# Fitting a nanobody to a DUF6894 protein

The surface covered by the nanobody was a helix bearing both charged and nonpolar side chains, together with the neighbouring strands. It belonged to a DUF6894 family protein from Mesorhizobium liriopis.

The target sequence, possibly one domain of that protein: MPQYFFDTLENGRHVQGDVGLPCSSDADARLEAMKALPSIARDRIPSKDDWQAFTIQVRDKGGRGVYSATLTFAGQWLDGNESGTEGAPR

The starting nanobody: QVQLVESGGGLVQAGGSLRLSCGASGTTLSIGATGWYRQASGKQRELVASIYSAGIIVYADSVKGRFTISRDNAKNTVYLQMNSLKPEDTAVYYCKAEVRRGGGDIDYWGQGTQVTVSS

Backbone model:
Amino acid sequence: MPQYFFDTLENGRHVQGDVGLPCSSDADARLEAMKALPSIARDRIPSKDDWQAFTIQVRDKGGRGVYSATLTFAGQWLDGNESGTEGAPR
Amino acid sequence: QVQLVESGGGLVQAGGSLRLSCGASGTTLSIGATGWYRQASGKQRELVASIYSAGIIVYADSVKGRFTISRDNAKNTVYLQMNSLKPEDTAVYYCKAEVRRGGGDIDYWGQGTQVTVSS
Repeated sequence: MPQYFFDTLENGRHVQGDVGLPCSSDADARLEAMKALPSIARDRIPSKDDWQAFTIQVRDKGGRGVYSATLTFAGQWLDGNESGTEGAPR
Repeated sequence: QVQLVESGGGLVQAGGSLRLSCGASGTTLSIGATGWYRQASGKQRELVASIYSAGIIVYADSVKGRFTISRDNAKNTVYLQMNSLKPEDTAVYYCKAEVRRGGGDIDYWGQGTQVTVSS
């Protein structure tokens, strides 16, 4: 079966994927990236800032780019929920 | 129905190694995300290492290069090889499995295993 490689970027920091995964087609490799992305984001968002971006880039064995997907998170406090705000920053 | 059982925790000196195991029953680990999390006393639970779909592996920055996650599909078991242990690694370590069901994914957690690293 064809081999595919999955790189991750988190807030612009690149983590190269060294582990190949056999997938039957480009479409199946795309599906694997689509399934992984939400799970990664779910694990990382609670431990990070309110703005985060997660990207998976799929390459085949020959290094050809196959697919790229990005999920972005942007959170913010609303009025009345800023309890614990330290002294005014300005 | 789904059960995760951690083992391999214990007391170890700084610089030492431990290997944690998480055996699953009632599900197949290879179909979803599986990983290790830890919670030190007084702190929030944090990701240590996880294997996601496509075999994508993510490590916390604090363990990168020292810890290795792996999965043995034949044994339905996920491992965490912990090398060059530091006192800061002291925590309860939990195994998590994301199990795909027809209507969505469900998380299952193990009961945790204590790792204590003494200097």

Every structure and binding outcome here was predicted by computer, and none was measured. Numbering runs sequentially along each chain, without an antibody scheme.

At the start, the binder's CDR2 loop lay across the helix and reached target F6 and T8 on a strand, while CDR3 formed salt bridges with target R42 and D43. Each candidate carried substitutions in the binder and was compared with the parent, the best design up to that point.

1. S50D, Y52L and K96L together lowered predicted affinity. In the parent, all three positions met target D43: S50 grazed it, Y52 hydrogen-bonded to it, and K96 formed a salt bridge. Removing two partners of that carboxylate and adding a negative charge nearby plausibly hurt, although the candidate had no reliable pose to inspect.

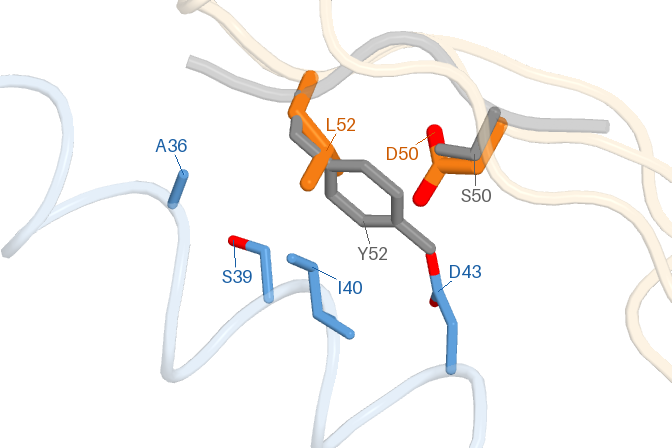
Binder Y52L and S50D are shown near target A36, S39, I40 and D43, with old side chains gray, new ones orange and target residues blue. Here and below, any dashes link polar atoms that lie close in one sampled model; the text goes by what most predictions agree on, which may be fewer bonds.

2. A54F, K96Q and R100Y were predicted to weaken binding. Binder A54 had rested against target F6, and R100 against K35. No dependable pose emerged, but neutral glutamine could not have kept the salt bridge from K96 to target D43, one possible cost among several.

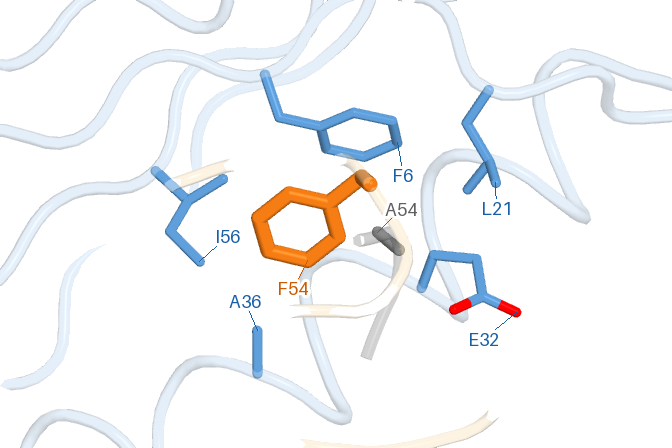
Binder A54F is shown among target F6, L21, E32, A36 and I56.

3. With Y52F, A54P and R100N, predicted binding was much weaker. Phenylalanine lacked the hydroxyl that Y52 had offered target D43. The model could not place this candidate with confidence, and the three effects could not be separated.

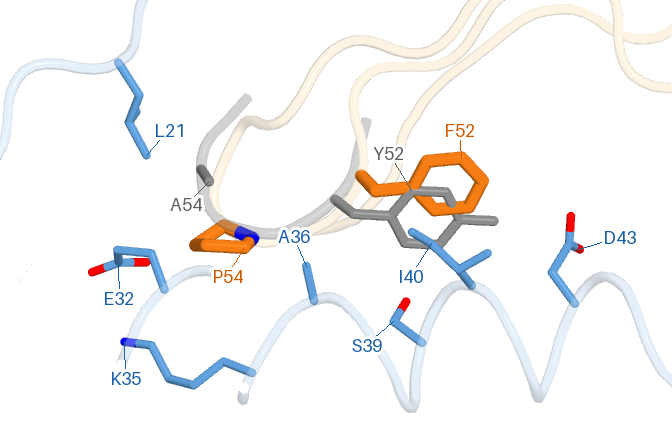
Binder Y52F and A54P appear with target L21, E32, K35, A36, S39, I40 and D43.

4. E98R, in CDR3, brought a predicted gain. The glutamate had hydrogen-bonded to target S39 and paired with R42. Arginine bonded to both the side chain and backbone of S39, lay against R42 and formed a salt bridge with D43, which apparently outweighed having two positive charges close together. The pose also shifted, bringing binder L47 against target R44 and taking binder A54 off target F6. This candidate became the parent.

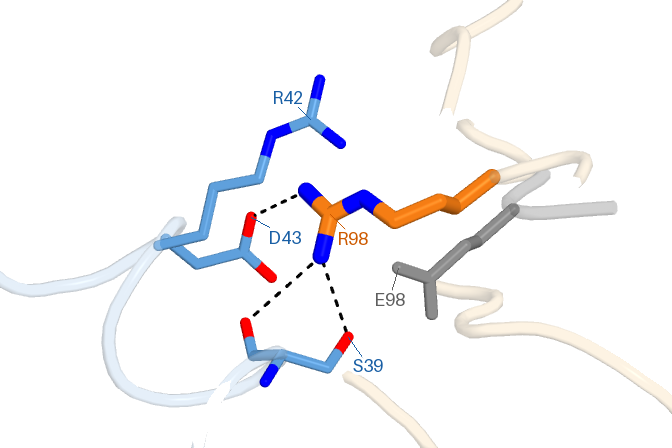
Binder E98R is shown beside target S39, R42 and D43.

5. Y52F alone caused a large predicted loss. The tyrosine had nestled against target A36, S39, I40 and D43, with a hydrogen bond to D43. Keeping the ring but deleting its hydroxyl left the pose uncertain, suggesting that this bond helped anchor CDR2.

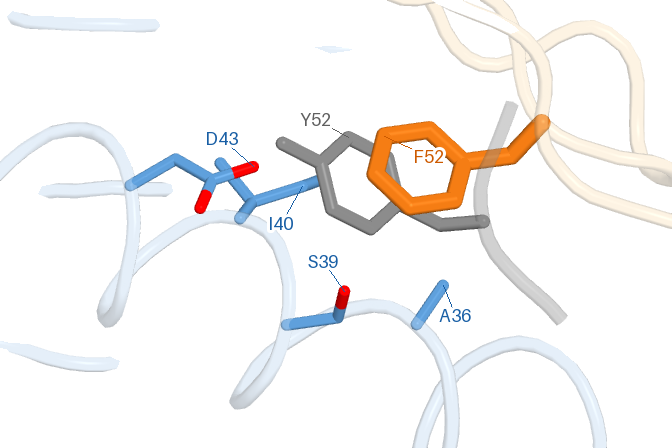
Binder Y52F appears with target A36, S39, I40 and D43.

6. A54P, G55A and D105S raised predicted affinity. In CDR2, position 54 exchanged its contacts with target E32 for proline packing against L21, while the added methyl of A55 met target F6 and L21. In CDR3, D105 had only brushed target R42, whereas serine hydrogen-bonded to it through both backbone and side chain. Together these additions seemed to outweigh the loss of binder S53's bonds to E32 and Y52's contact with A36. All three substitutions were carried forward.

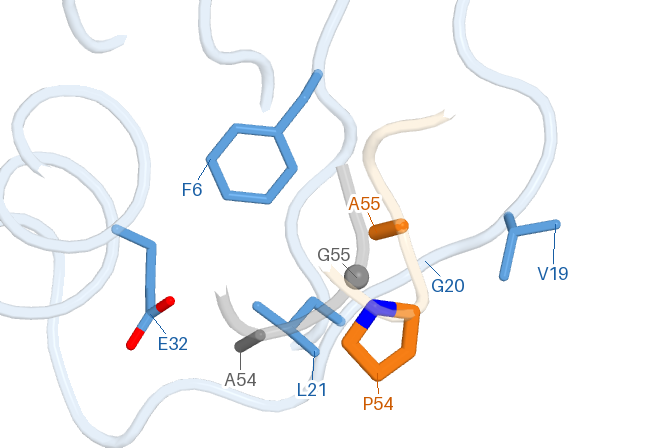
Binder G55A and A54P are shown near target F6, V19, G20, L21 and E32.

7. D107G was predicted to weaken binding greatly. This CDR3 aspartate had formed a salt bridge with target R42, despite lying near the like charge of D43. Glycine made no lasting contact, and binder R98 lost its hydrogen bonds to target S39, as did the S105 backbone its bond to R42. The aspartate may therefore have steadied the whole loop.

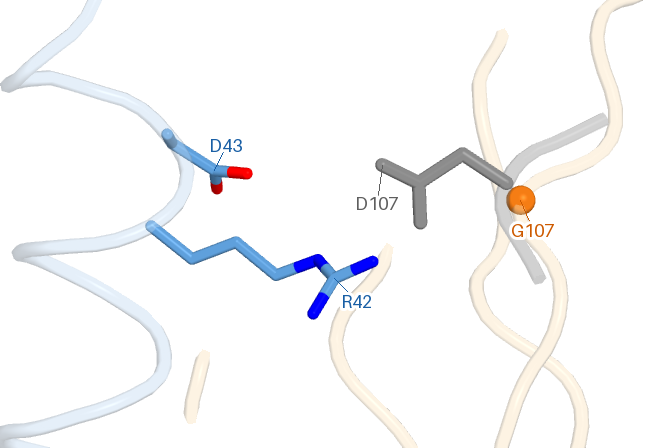
Binder D107G appears beside target R42 and D43.

8. After R98F, S105N and D107P, predicted affinity was far lower. Phenylalanine still leaned on target R42 but lacked arginine's bonds to S39 and D43, and neither N105 nor P107 held on to the target. Nonpolar contact apparently could not replace CDR3's polar network.

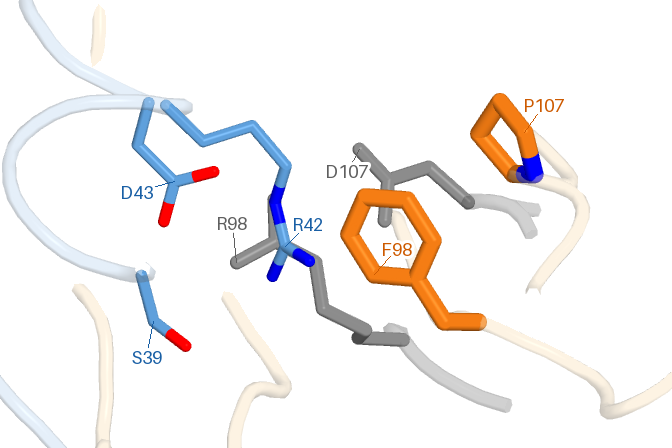
Binder R98F and D107P are drawn with target S39, R42 and D43.

9. Y52T, R98I and I106E gave a large predicted loss. Binder I106 had only skimmed target R42, but Y52 and R98 had both engaged D43. Threonine was probably too short to do so, and isoleucine had no charge, though no trustworthy pose confirmed this reading.

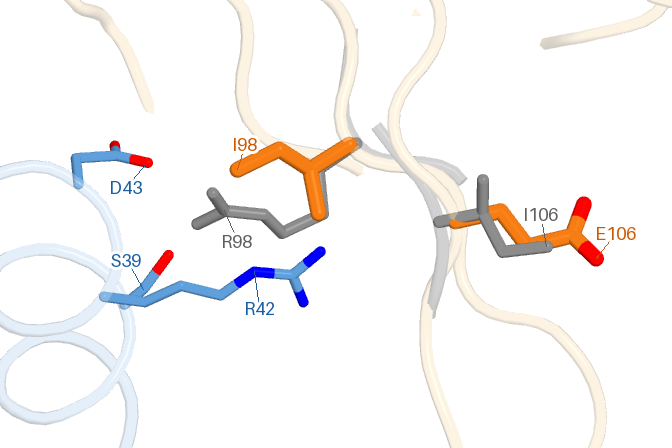
Binder R98I and I106E are overlaid on the parent's pose near target S39, R42 and D43.

10. Y52R, I56T and D107E left predicted binding much weaker. They replaced the ring lying on the helix, made a side chain against target F6 and A36 more polar, and lengthened the acidic partner of target R42. With the pose unresolved, any of these could have contributed.

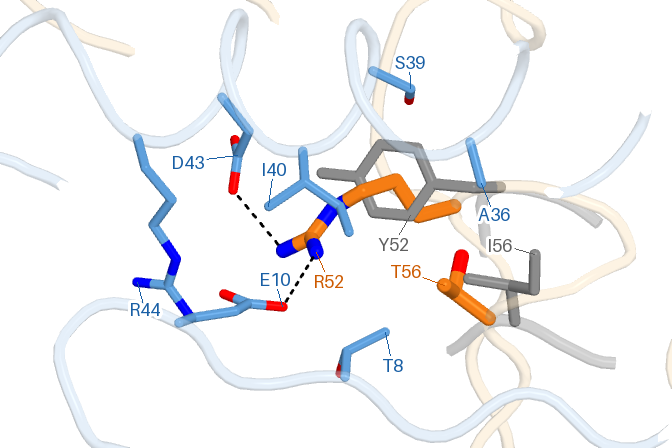
Binder Y52R and I56T are shown with target T8, E10, A36, S39, I40, D43 and R44.

11. Y52L by itself sharply lowered predicted affinity. Leucine offered nonpolar bulk, but neither the flat ring that had covered target S39 and I40 nor a hydroxyl for D43. That may be why the model found no convincing placement.

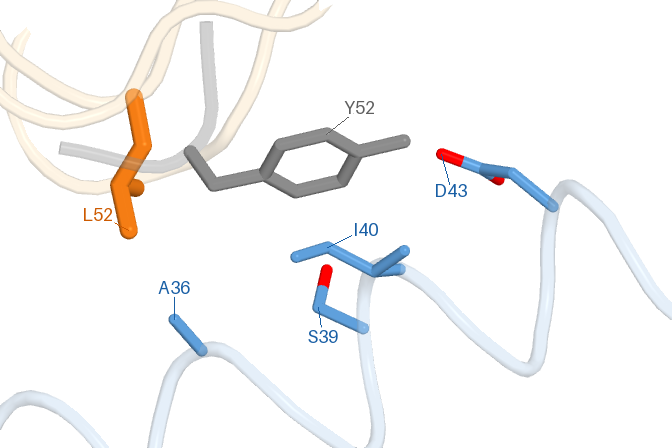
Binder Y52L is superimposed on the parent's pose beside target A36, S39, I40 and D43.

12. P54A, S105D and I106V produced a predicted loss. Alanine only grazed target V19 and L21, where proline had sat against L21. Aspartate kept the backbone hydrogen bond to target R42 but lost serine's side-chain bond, and position 106 stayed marginal. The two reversions were the likelier causes, although neither was isolated.

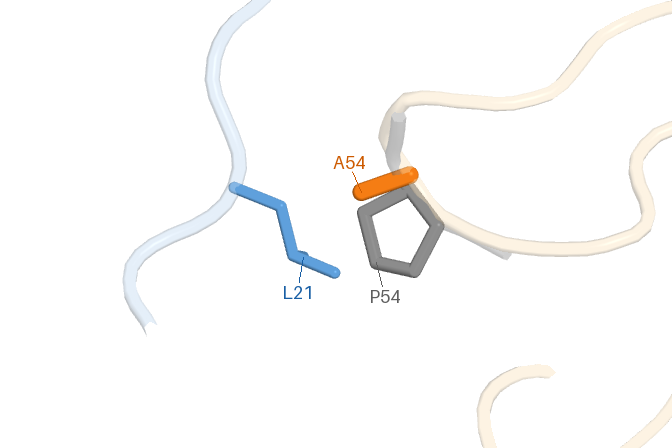
Binder P54A appears next to target L21.

13. For P54M, predicted binding was weaker. Methionine touched target L21 just as proline had, so the contacts did not explain the difference. Proline's rigidity may have helped shape CDR2.

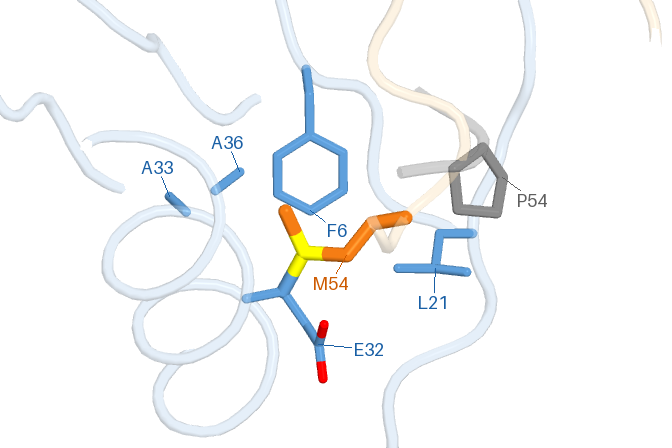
Binder P54M is shown near target F6, L21, E32, A33 and A36, with the parent overlaid on the candidate's pose.

14. S50Y, V58E and R98K were predicted to weaken binding substantially. They added bulk near target D43, put a charge where valine had met I40, and removed the branched arginine head suited to bridging S39 and D43. No reliable pose showed which mattered most.

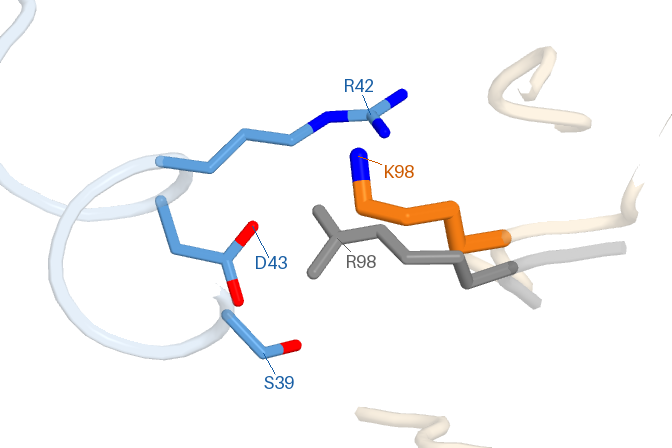
Binder R98K is laid onto the parent's pose beside target S39, R42 and D43.

15. Y52N, S105T and D107G made predicted affinity much lower. The original residues had bonded to target D43 or R42, and the new arrangement was uncertain. Both removing Y52 and introducing G107 had been costly alone, so S105T could not be judged.

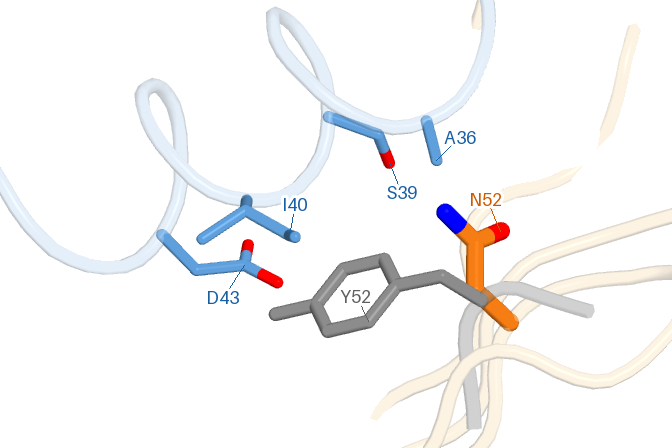
Binder Y52N is overlaid on the parent's pose near target A36, S39, I40 and D43.

16. V58I, R100K and I106L were predicted to strengthen binding. Position 58 still lay against target I40, position 100 still had no stable partner, and position 106 still brushed R42. The larger isoleucine may have fitted I40 more snugly, but the unchanged contacts left the gain unexplained. This candidate became the parent.

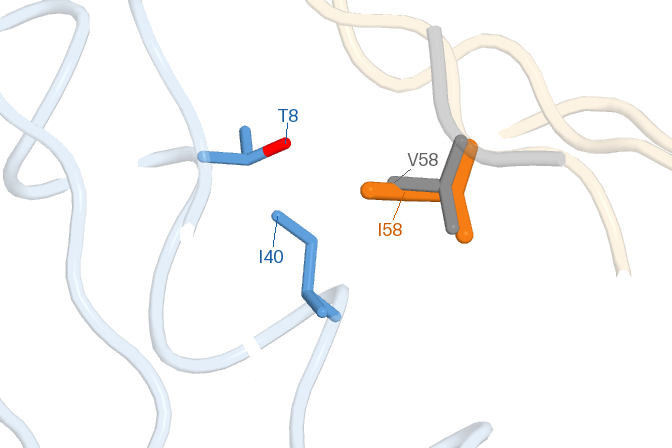
Binder V58I appears with target T8 and I40.

17. Y52F, made in this new parent, brought a large predicted loss. Tyrosine had still covered target S39 and I40 and bonded to D43, and without its hydroxyl the pose again became uncertain. The gains elsewhere apparently could not compensate.

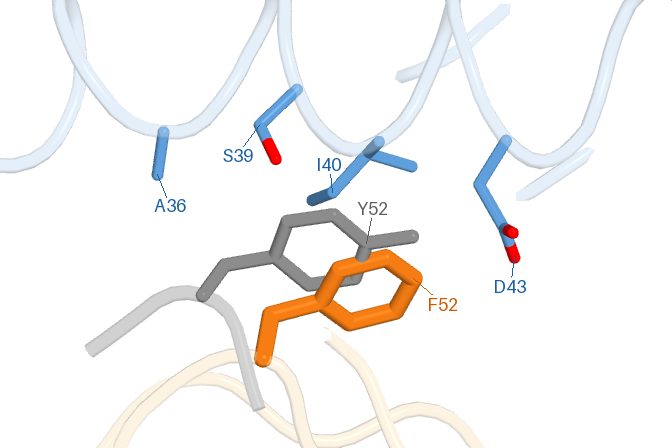
Binder Y52F is drawn beside target A36, S39, I40 and D43.

The best design overall was candidate 16, carrying A54P, G55A, V58I, E98R, R100K, D105S and I106L. Its predicted binding was far stronger than the starting nanobody's, although confidence in its modelled interface was only moderate.

Its sequence: QVQLVESGGGLVQAGGSLRLSCGASGTTLSIGATGWYRQASGKQRELVASIYSPAIIIYADSVKGRFTISRDNAKNTVYLQMNSLKPEDTAVYYCKARVKRGGGSLDYWGQGTQVTVSS

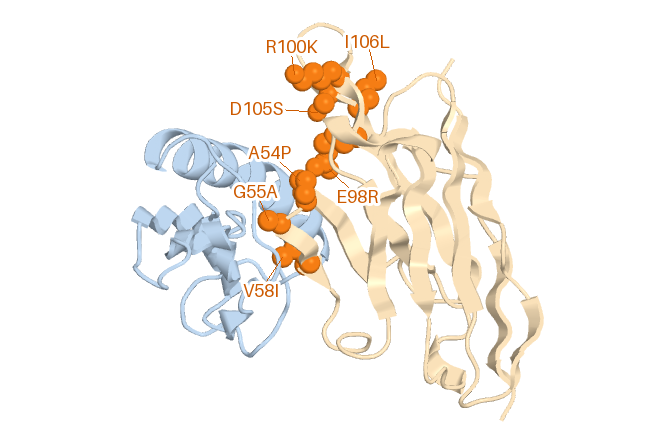
The whole final complex shows the target in pale blue and the binder in pale orange, with side chains that differ from the start as orange spheres.

What did this target want from a binder? The predictions favored tyrosine at binder position 52, with its ring on the helix and a hydrogen bond to target D43. They also favored complementary partners for the adjacent target charges: binder K96 and R98 for D43, with R98 also bonding to S39, and binder S105 and D107 for R42. Compact nonpolar residues suited the rest of CDR2, where P54, A55, I56 and I58 covered target L21, F6, A36 and I40, though that evidence came mostly from combined substitutions. In the framework, L47 met target R44 and D61 paired with R13, but neither was varied. The predictions argued against replacing Y52, even with phenylalanine, trading P54 for flexible methionine, or stripping CDR3 of its salt bridges and hydrogen bonds.